Designing a minibinder against a Desulfovibrio ArsR family regulator

A methionine juts from a helix of the target, an ArsR family transcriptional regulator from Desulfovibrio, offering a flexible, oily side chain in a site rimmed with charges. Facing it is a helical minibinder of 81 residues. All structures and outcomes here are computed rather than measured, with each substitution judged by how a model rates the predicted interface.

Target sequence: MSHNEEFQRKAAEDRRLVILRFLDEEDDGLMSVSLMQDALAMMAHRVSRARVLEDAAYLERLGLLKIEYMGDVPLLRLTARGEETARGLATAPGVKRPRRGE

Starting binder: SFYEELGRIAQEVEDGNYNAAEVDRRLRKLASGLLKNNAAVDAAEAEGPTEADQRAAADVQELLDSFEEVYIQIQAKMDSQ

Here is the predicted structure of the unmutated complex.
Amino acid sequence: MSHNEEFQRKAAEDRRLVILRFLDEEDDGLMSVSLMQDALAMMAHRVSRARVLEDAAYLERLGLLKIEYMGDVPLLRLTARGEETARGLATAPGVKRPRRGE
Amino acid sequence: SFYEELGRIAQEVEDGNYNAAEVDRRLRKLASGLLKNNAAVDAAEAEGPTEADQRAAADVQELLDSFEEVYIQIQAKMDSQ
Repeated sequence: MSHNEEFQRKAAEDRRLVILRFLDEEDDGLMSVSLMQDALAMMAHRVSRARVLEDAAYLERLGLLKIEYMGDVPLLRLTARGEETARGLATAPGVKRPRRGE
Repeated sequence: SFYEELGRIAQEVEDGNYNAAEVDRRLRKLASGLLKNNAAVDAAEAEGPTEADQRAAADVQELLDSFEEVYIQIQAKMDSQ
């Protein structure tokens, strides 16, 4: 695995945790994909809408969020498992993990 | 206010008296508030912007720019410690 591939993998893992944590900040755990793209950019993850949807689909497959549509507008809704993962109470593959004192 | 909280976070980090996870949570909460304000301003402008709507949009943009600048500084400081 090249250094660039490892960097991109770690960046995606961090980005996915940021997605879950922003959703957890919402009282209803709901945020549009467009708003999520803006939130990620504020946190130094300037990625395309397509990339946000790819991460969302990955997280949905793990049961950490649901992709819902209001008309043509994709929305992201945090699940109970996603809430636990955002808070560090659970782990998930491909999502950044808290370091244990290291 | 936004600037008061952001300033408190920056000062706590500068002083070395902080918990990194809590700083991260507080910064996310500020960012979420700005994002909600920006969405509301964008919706008002789409309905036929007034001069007041244009002023509100400029104010929110100034806050977003300030947040991004200070966020980067806070992250760099925490990384150095």

That methionine is the target's M42. The binder surrounds it with A31, L34 and L35 from helix 2, and L64 and F67 from helix 3. The starting design is our first lead, and each variant is built on the current lead and compared with it.

What happens when L64M replaces a leucine on the binder's helix 3 with methionine?

Result: The variant is predicted to bind far more tightly and becomes the current lead. Both side chains rest against the target's M42, so the contacts alone do not explain the gain. Unbranched, flexible methionine may simply fit its neighbour better.

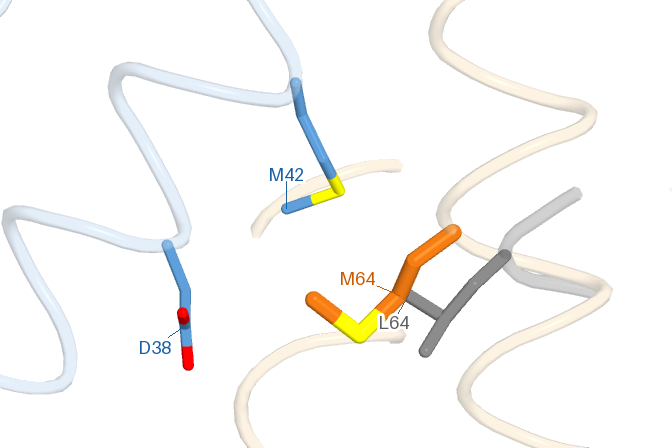
L64M is shown near target D38 and M42, with the old side chain gray, the new one orange and the target's residues blue. Dashes in these pictures mark polar contacts in a single prediction; the text counts only contacts that most of the models share.

How does the binder fare with R28Y and A39L together on helix 2?

Result: It ranks far better, and both substitutions are carried forward. Binder R28 forms a salt bridge with target E25 but lies close to the like-charged R21. Tyrosine removes that repulsion and spreads across target V18, R21, F22, E25 and M43. Binder position 39 has no lasting target contact before or after. The ring offers the more visible explanation, but this pair cannot assign the credit.

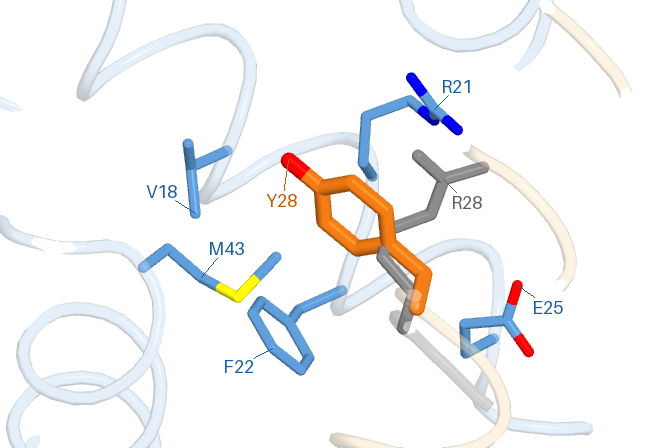
R28Y is shown with target V18, R21, F22, E25 and M43.

What should we expect from R25K and A31M, on the same helix?

Result: The predicted effect is strongly negative, and the current lead stays. Binder position 25 only grazes the target with either side chain. Binder A31, however, sits against target F22 and M42, and methionine there also reaches A39 and M43. More contact need not mean a better fit: crowding at 31 is plausible, though it is not isolated here.

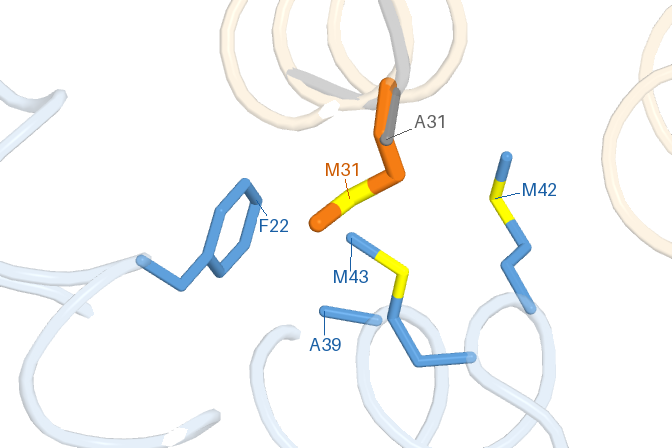
A31M is shown with target F22, A39, M42 and M43.

Suppose D24N removes a negative charge from helix 2. What follows?

Result: The ranking is about the same, and the substitution is not kept. The aspartate's salt bridge to target R99 gives way to a hydrogen bond from asparagine to target E102. One polar contact with the target's C-terminal loop may stand in for another.

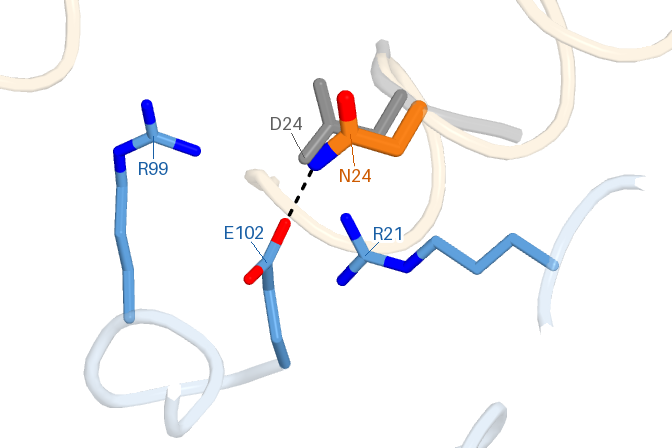
D24N is shown with target R21, R99 and E102.

What does an aromatic ring do early in helix 2, through A21Y?

Result: The predicted effect is neutral, so alanine stays. Both residues lie against target R100, and the much larger tyrosine finds no additional partner.

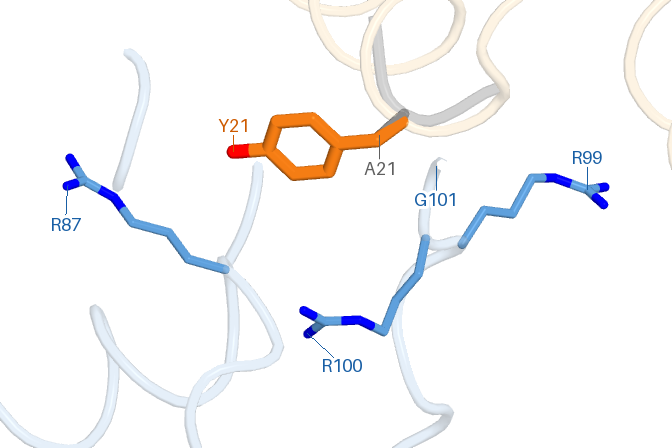
A21Y is shown with target R87, R99, R100 and G101.

And if N38K adds a positive charge farther along helix 2?

Result: This variant comes out ahead in the prediction and becomes the current lead. The binder's asparagine only brushes the target's D38, whereas lysine lies along it and forms a salt bridge. Longer reach and a complementary charge probably account for the gain.

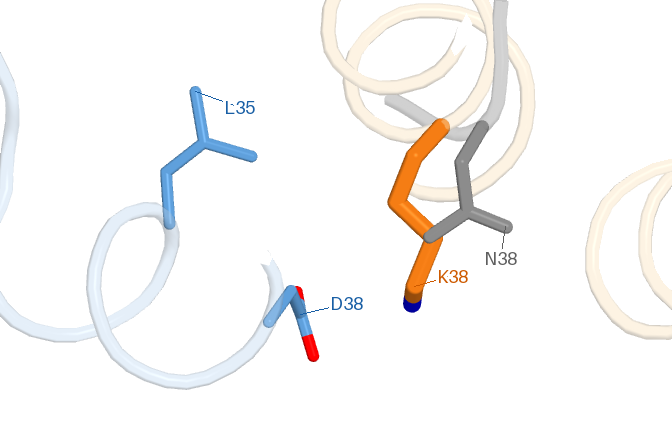
N38K is shown with target L35 and D38.

How about a small polar residue at binder position 21, with A21S?

Result: It ranks level with the current lead and is set aside. Alanine's contact with target R100 loosens into glancing encounters with R99, R100 and G101. Since alanine, tyrosine and serine fare alike, this position seems undemanding.

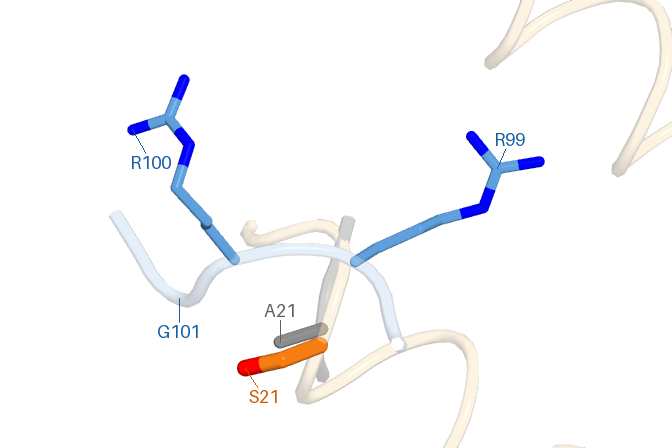
A21S is shown with target R99, R100 and G101.

What if Y28R restores arginine on helix 2 while M78R adds another on helix 3?

Result: The pair is predicted to be harmless, though without benefit, and is not adopted. Binder R28 regains its salt bridge to target E25 and its proximity to R21, keeping F22 but losing V18 and M43. Binder position 78 loses its contact with target R99. This cautions against crediting tyrosine alone for the earlier gain: binder L39 may contribute, or other shifts here may compensate.

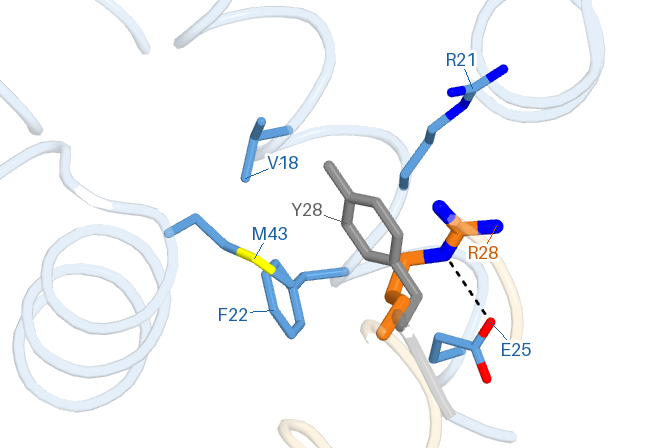
Y28R is shown with target V18, R21, F22, E25 and M43.

Where do N19R, in a binder loop, and K36R, on helix 2, take us?

Result: Predicted binding hardly moves, and neither is kept. Binder N19 skims target G101 and E102, while arginine settles against E102. At binder position 36, both lysine and arginine scarcely reach target E26. Neither arginine forms a salt bridge, despite the acids nearby.

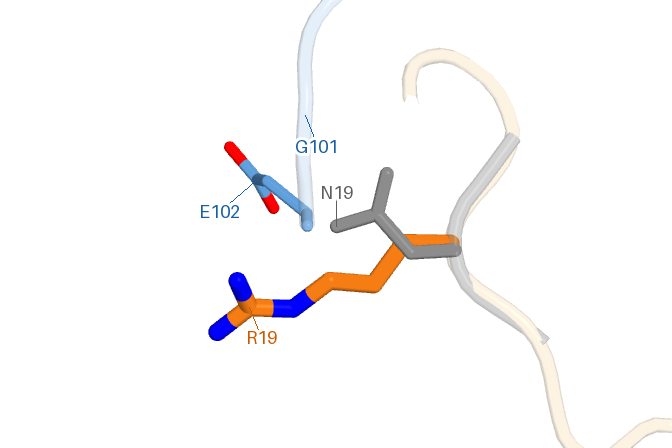
N19R is shown with target G101 and E102.

What comes of combining D24Q on helix 2 with M64W on helix 3?

Result: The variant is predicted to bind more weakly and is dropped. Glutamine exchanges the salt bridge to target R99 for contact with R21 and a hydrogen bond to E102. Tryptophan still meets target M42 and extends to D38. Because the similar D24N is neutral, suspicion falls on the bulky ring, although it is not tested alone.

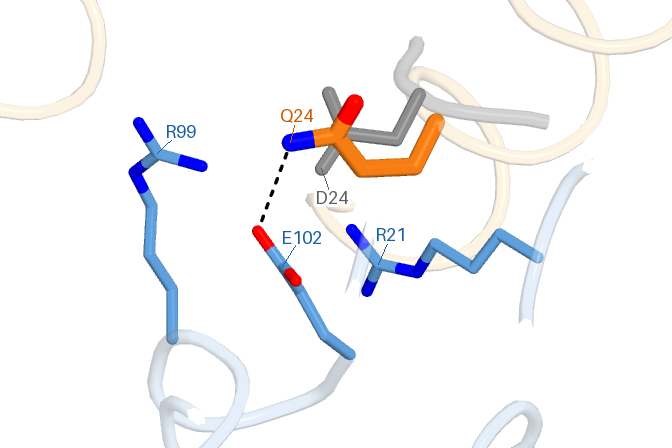
D24Q is shown with target R21, R99 and E102.

How does the design respond to a proline near the end of helix 3, D79P?

Result: It ranks about the same, and aspartate remains. A salt bridge to target R99 is replaced by a backbone hydrogen bond to the same residue. Proline usually disrupts helices, but so near the chain's end there is probably little to disrupt.

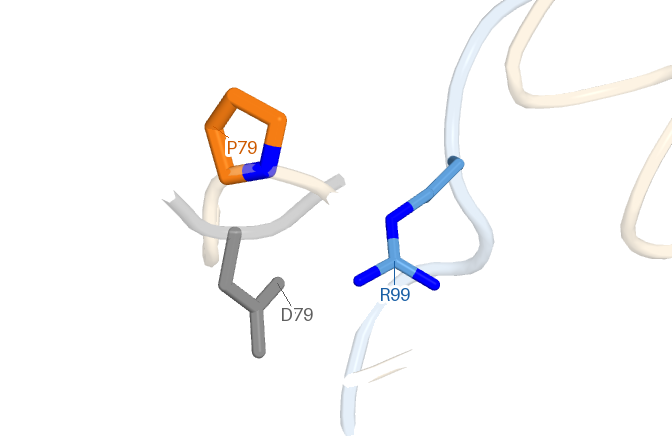
D79P is shown with target R99.

What about a pair of aromatic residues on helix 2, D24W and K38Y?

Result: The variant comes out far behind in the prediction, leaving the current lead in place. Tryptophan leans on target E102 instead of pairing with R99, and tyrosine touches target D38 without lysine's charge. The lost lysine salt bridge is a reasonable suspect, given N38K, but the bulk of either ring could also matter.

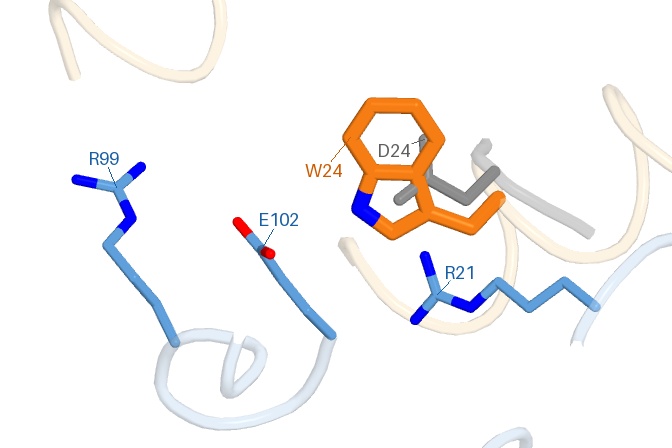
D24W is shown with target R21, R99 and E102.

What does A31I do on its own, in the middle of helix 2?

Result: Binding is predicted to be far weaker, so alanine is retained. Isoleucine meets the same target residues, F22 and M42, but binder L34 loses touch with M42 and binder S32 with target E25. The larger side chain appears to prop the helix away from the target, a reading that also fits the variant containing A31M.

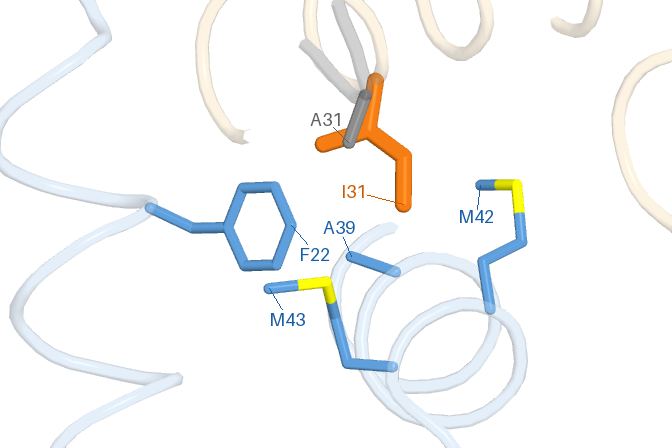
A31I is shown with target F22, A39, M42 and M43.

Now put isoleucine earlier in that helix. How does D24I fare?

Result: The prediction is essentially unchanged, as is the current lead. Isoleucine gives up the salt bridge to target R99 and rests against E102. Together with D24N, this suggests that the binder does not depend on a charge here.

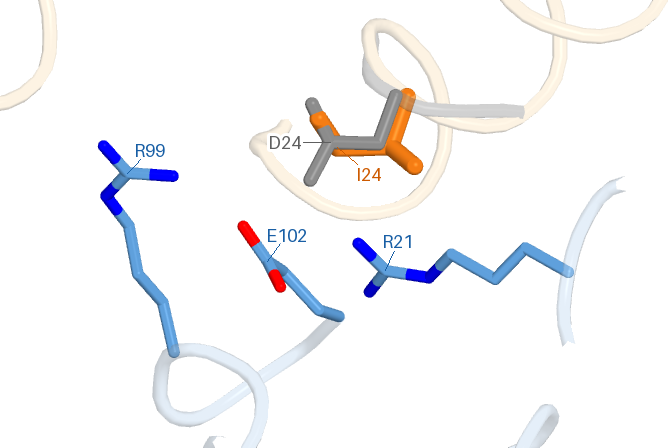
D24I is shown with target R21, R99 and E102.

What happens when M78D places an acid late in helix 3?

Result: The variant comes out even and is not carried forward. Methionine's contact with target R99 becomes a salt bridge, but binder Q75 loses its hydrogen bond and binder D79 its salt bridge to that arginine. R99 seems merely to change partners.

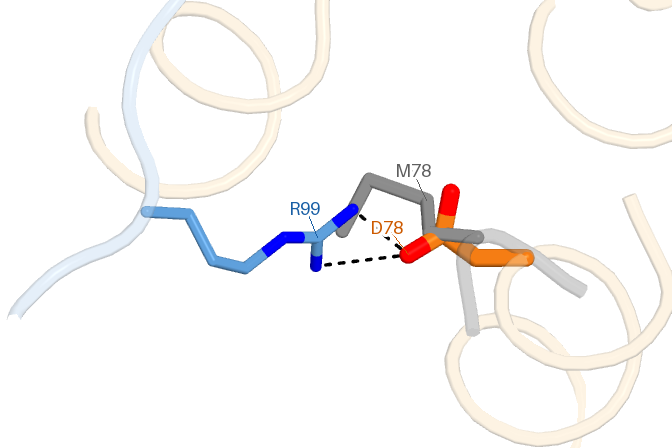
M78D is shown with target R99.

And if A20G trims a methyl group from the start of helix 2?

Result: The substitution is predicted to be harmless but brings no advantage, so alanine stays. Its contact with target R99 fades to a light touch with glycine, suggesting that the methyl contributes little.

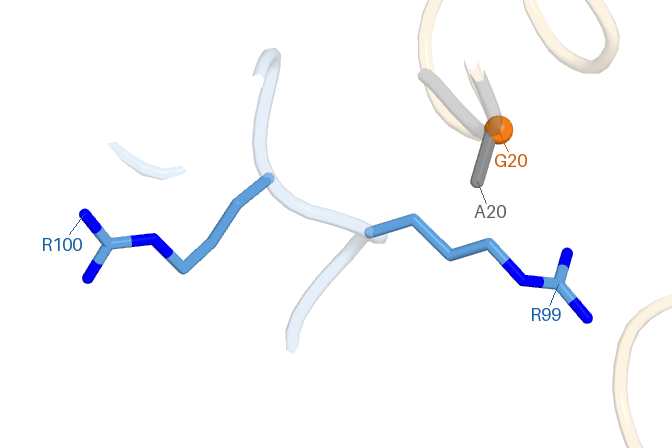
A20G is shown with target R99 and R100.

What is the effect of S66L, which makes helix 3 more hydrophobic?

Result: The ranking holds steady, and serine remains. Neither side chain makes sustained contact with the target, so the added hydrophobic surface has no evident partner across the interface.

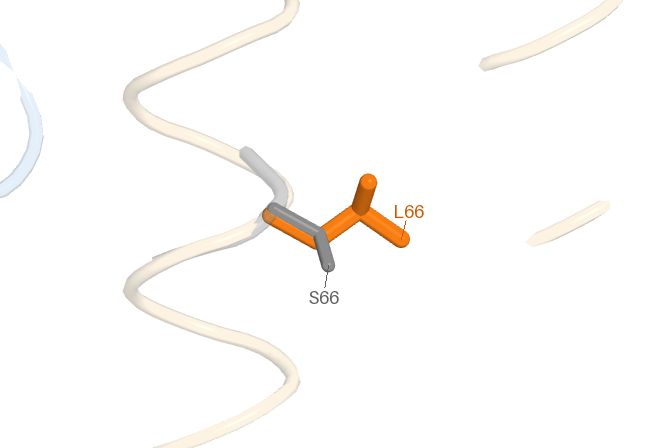
S66L is shown with no target residue close enough to draw.

How do A31I and K38R behave together on helix 2?

Result: The pair is predicted to be very harmful and is discarded. Like alanine, isoleucine touches target F22 and M42, but now binder F67 loses M42. Arginine keeps lysine's charge yet fails to hold target D38. Since A31I alone brings a large loss, we cannot tell what K38R costs.

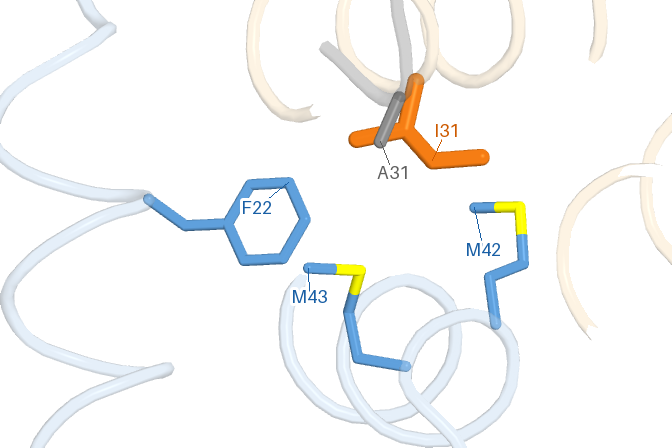
A31I is shown with target F22, M42 and M43.

What changes when Q75E turns an amide on helix 3 into an acid?

Result: Predicted binding is about the same, and glutamine is kept. Its hydrogen bond to target R99 becomes a salt bridge and a backbone hydrogen bond. As with M78D, a new charge pair at this possibly mobile loop earns no clear reward.

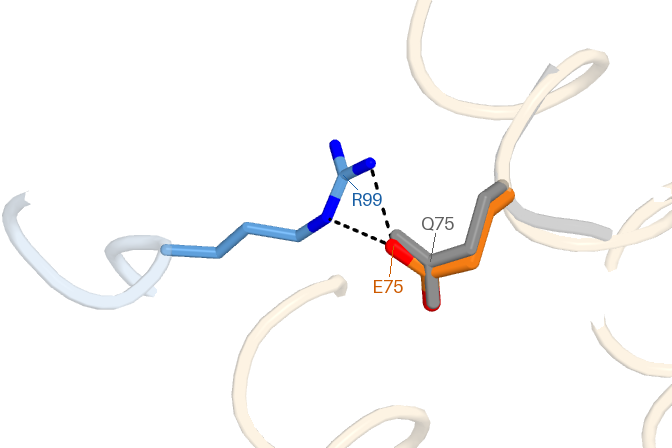
Q75E is shown with target R99.

The best design overall carries L64M, R28Y, A39L and N38K. It ranks far better than the start, and its interface is predicted with confidence.

Final binder: SFYEELGRIAQEVEDGNYNAAEVDRRLYKLASGLLKNKLAVDAAEAEGPTEADQRAAADVQELMDSFEEVYIQIQAKMDSQ

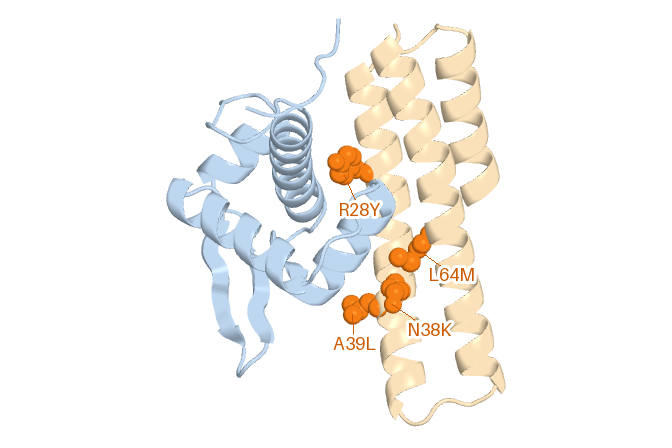
The final complex is shown with the target pale blue, the binder pale orange and the side chains that differ from the start as orange spheres.

So what does this target want from a binder? The predictions favor a close hydrophobic fit around its F22, M42 and M43, supplied by binder Y28, A31, L34, L35, M64, F67 and Y71. Of these, L34, L35, F67 and Y71 are never varied, so their roles rest on modelled contacts alone. Position 31 does best as a small alanine, and position 64 as a flexible methionine. Tyrosine at 28 and leucine at 39 are favored as a pair, with their separate shares unresolved.

At the rim, the predictions favor lysine at binder position 38, paired with the target's D38. Binder D65 and E68 also form modelled salt bridges with target R46, though their value is untested. Contacts with the target's loop from R99 to E102 can mostly be exchanged with little predicted effect. The clearest thing to avoid is extra bulk at binder position 31. Large aromatic rings at 24, 38 and 64 also deserve caution, although the evidence against them comes only from paired substitutions.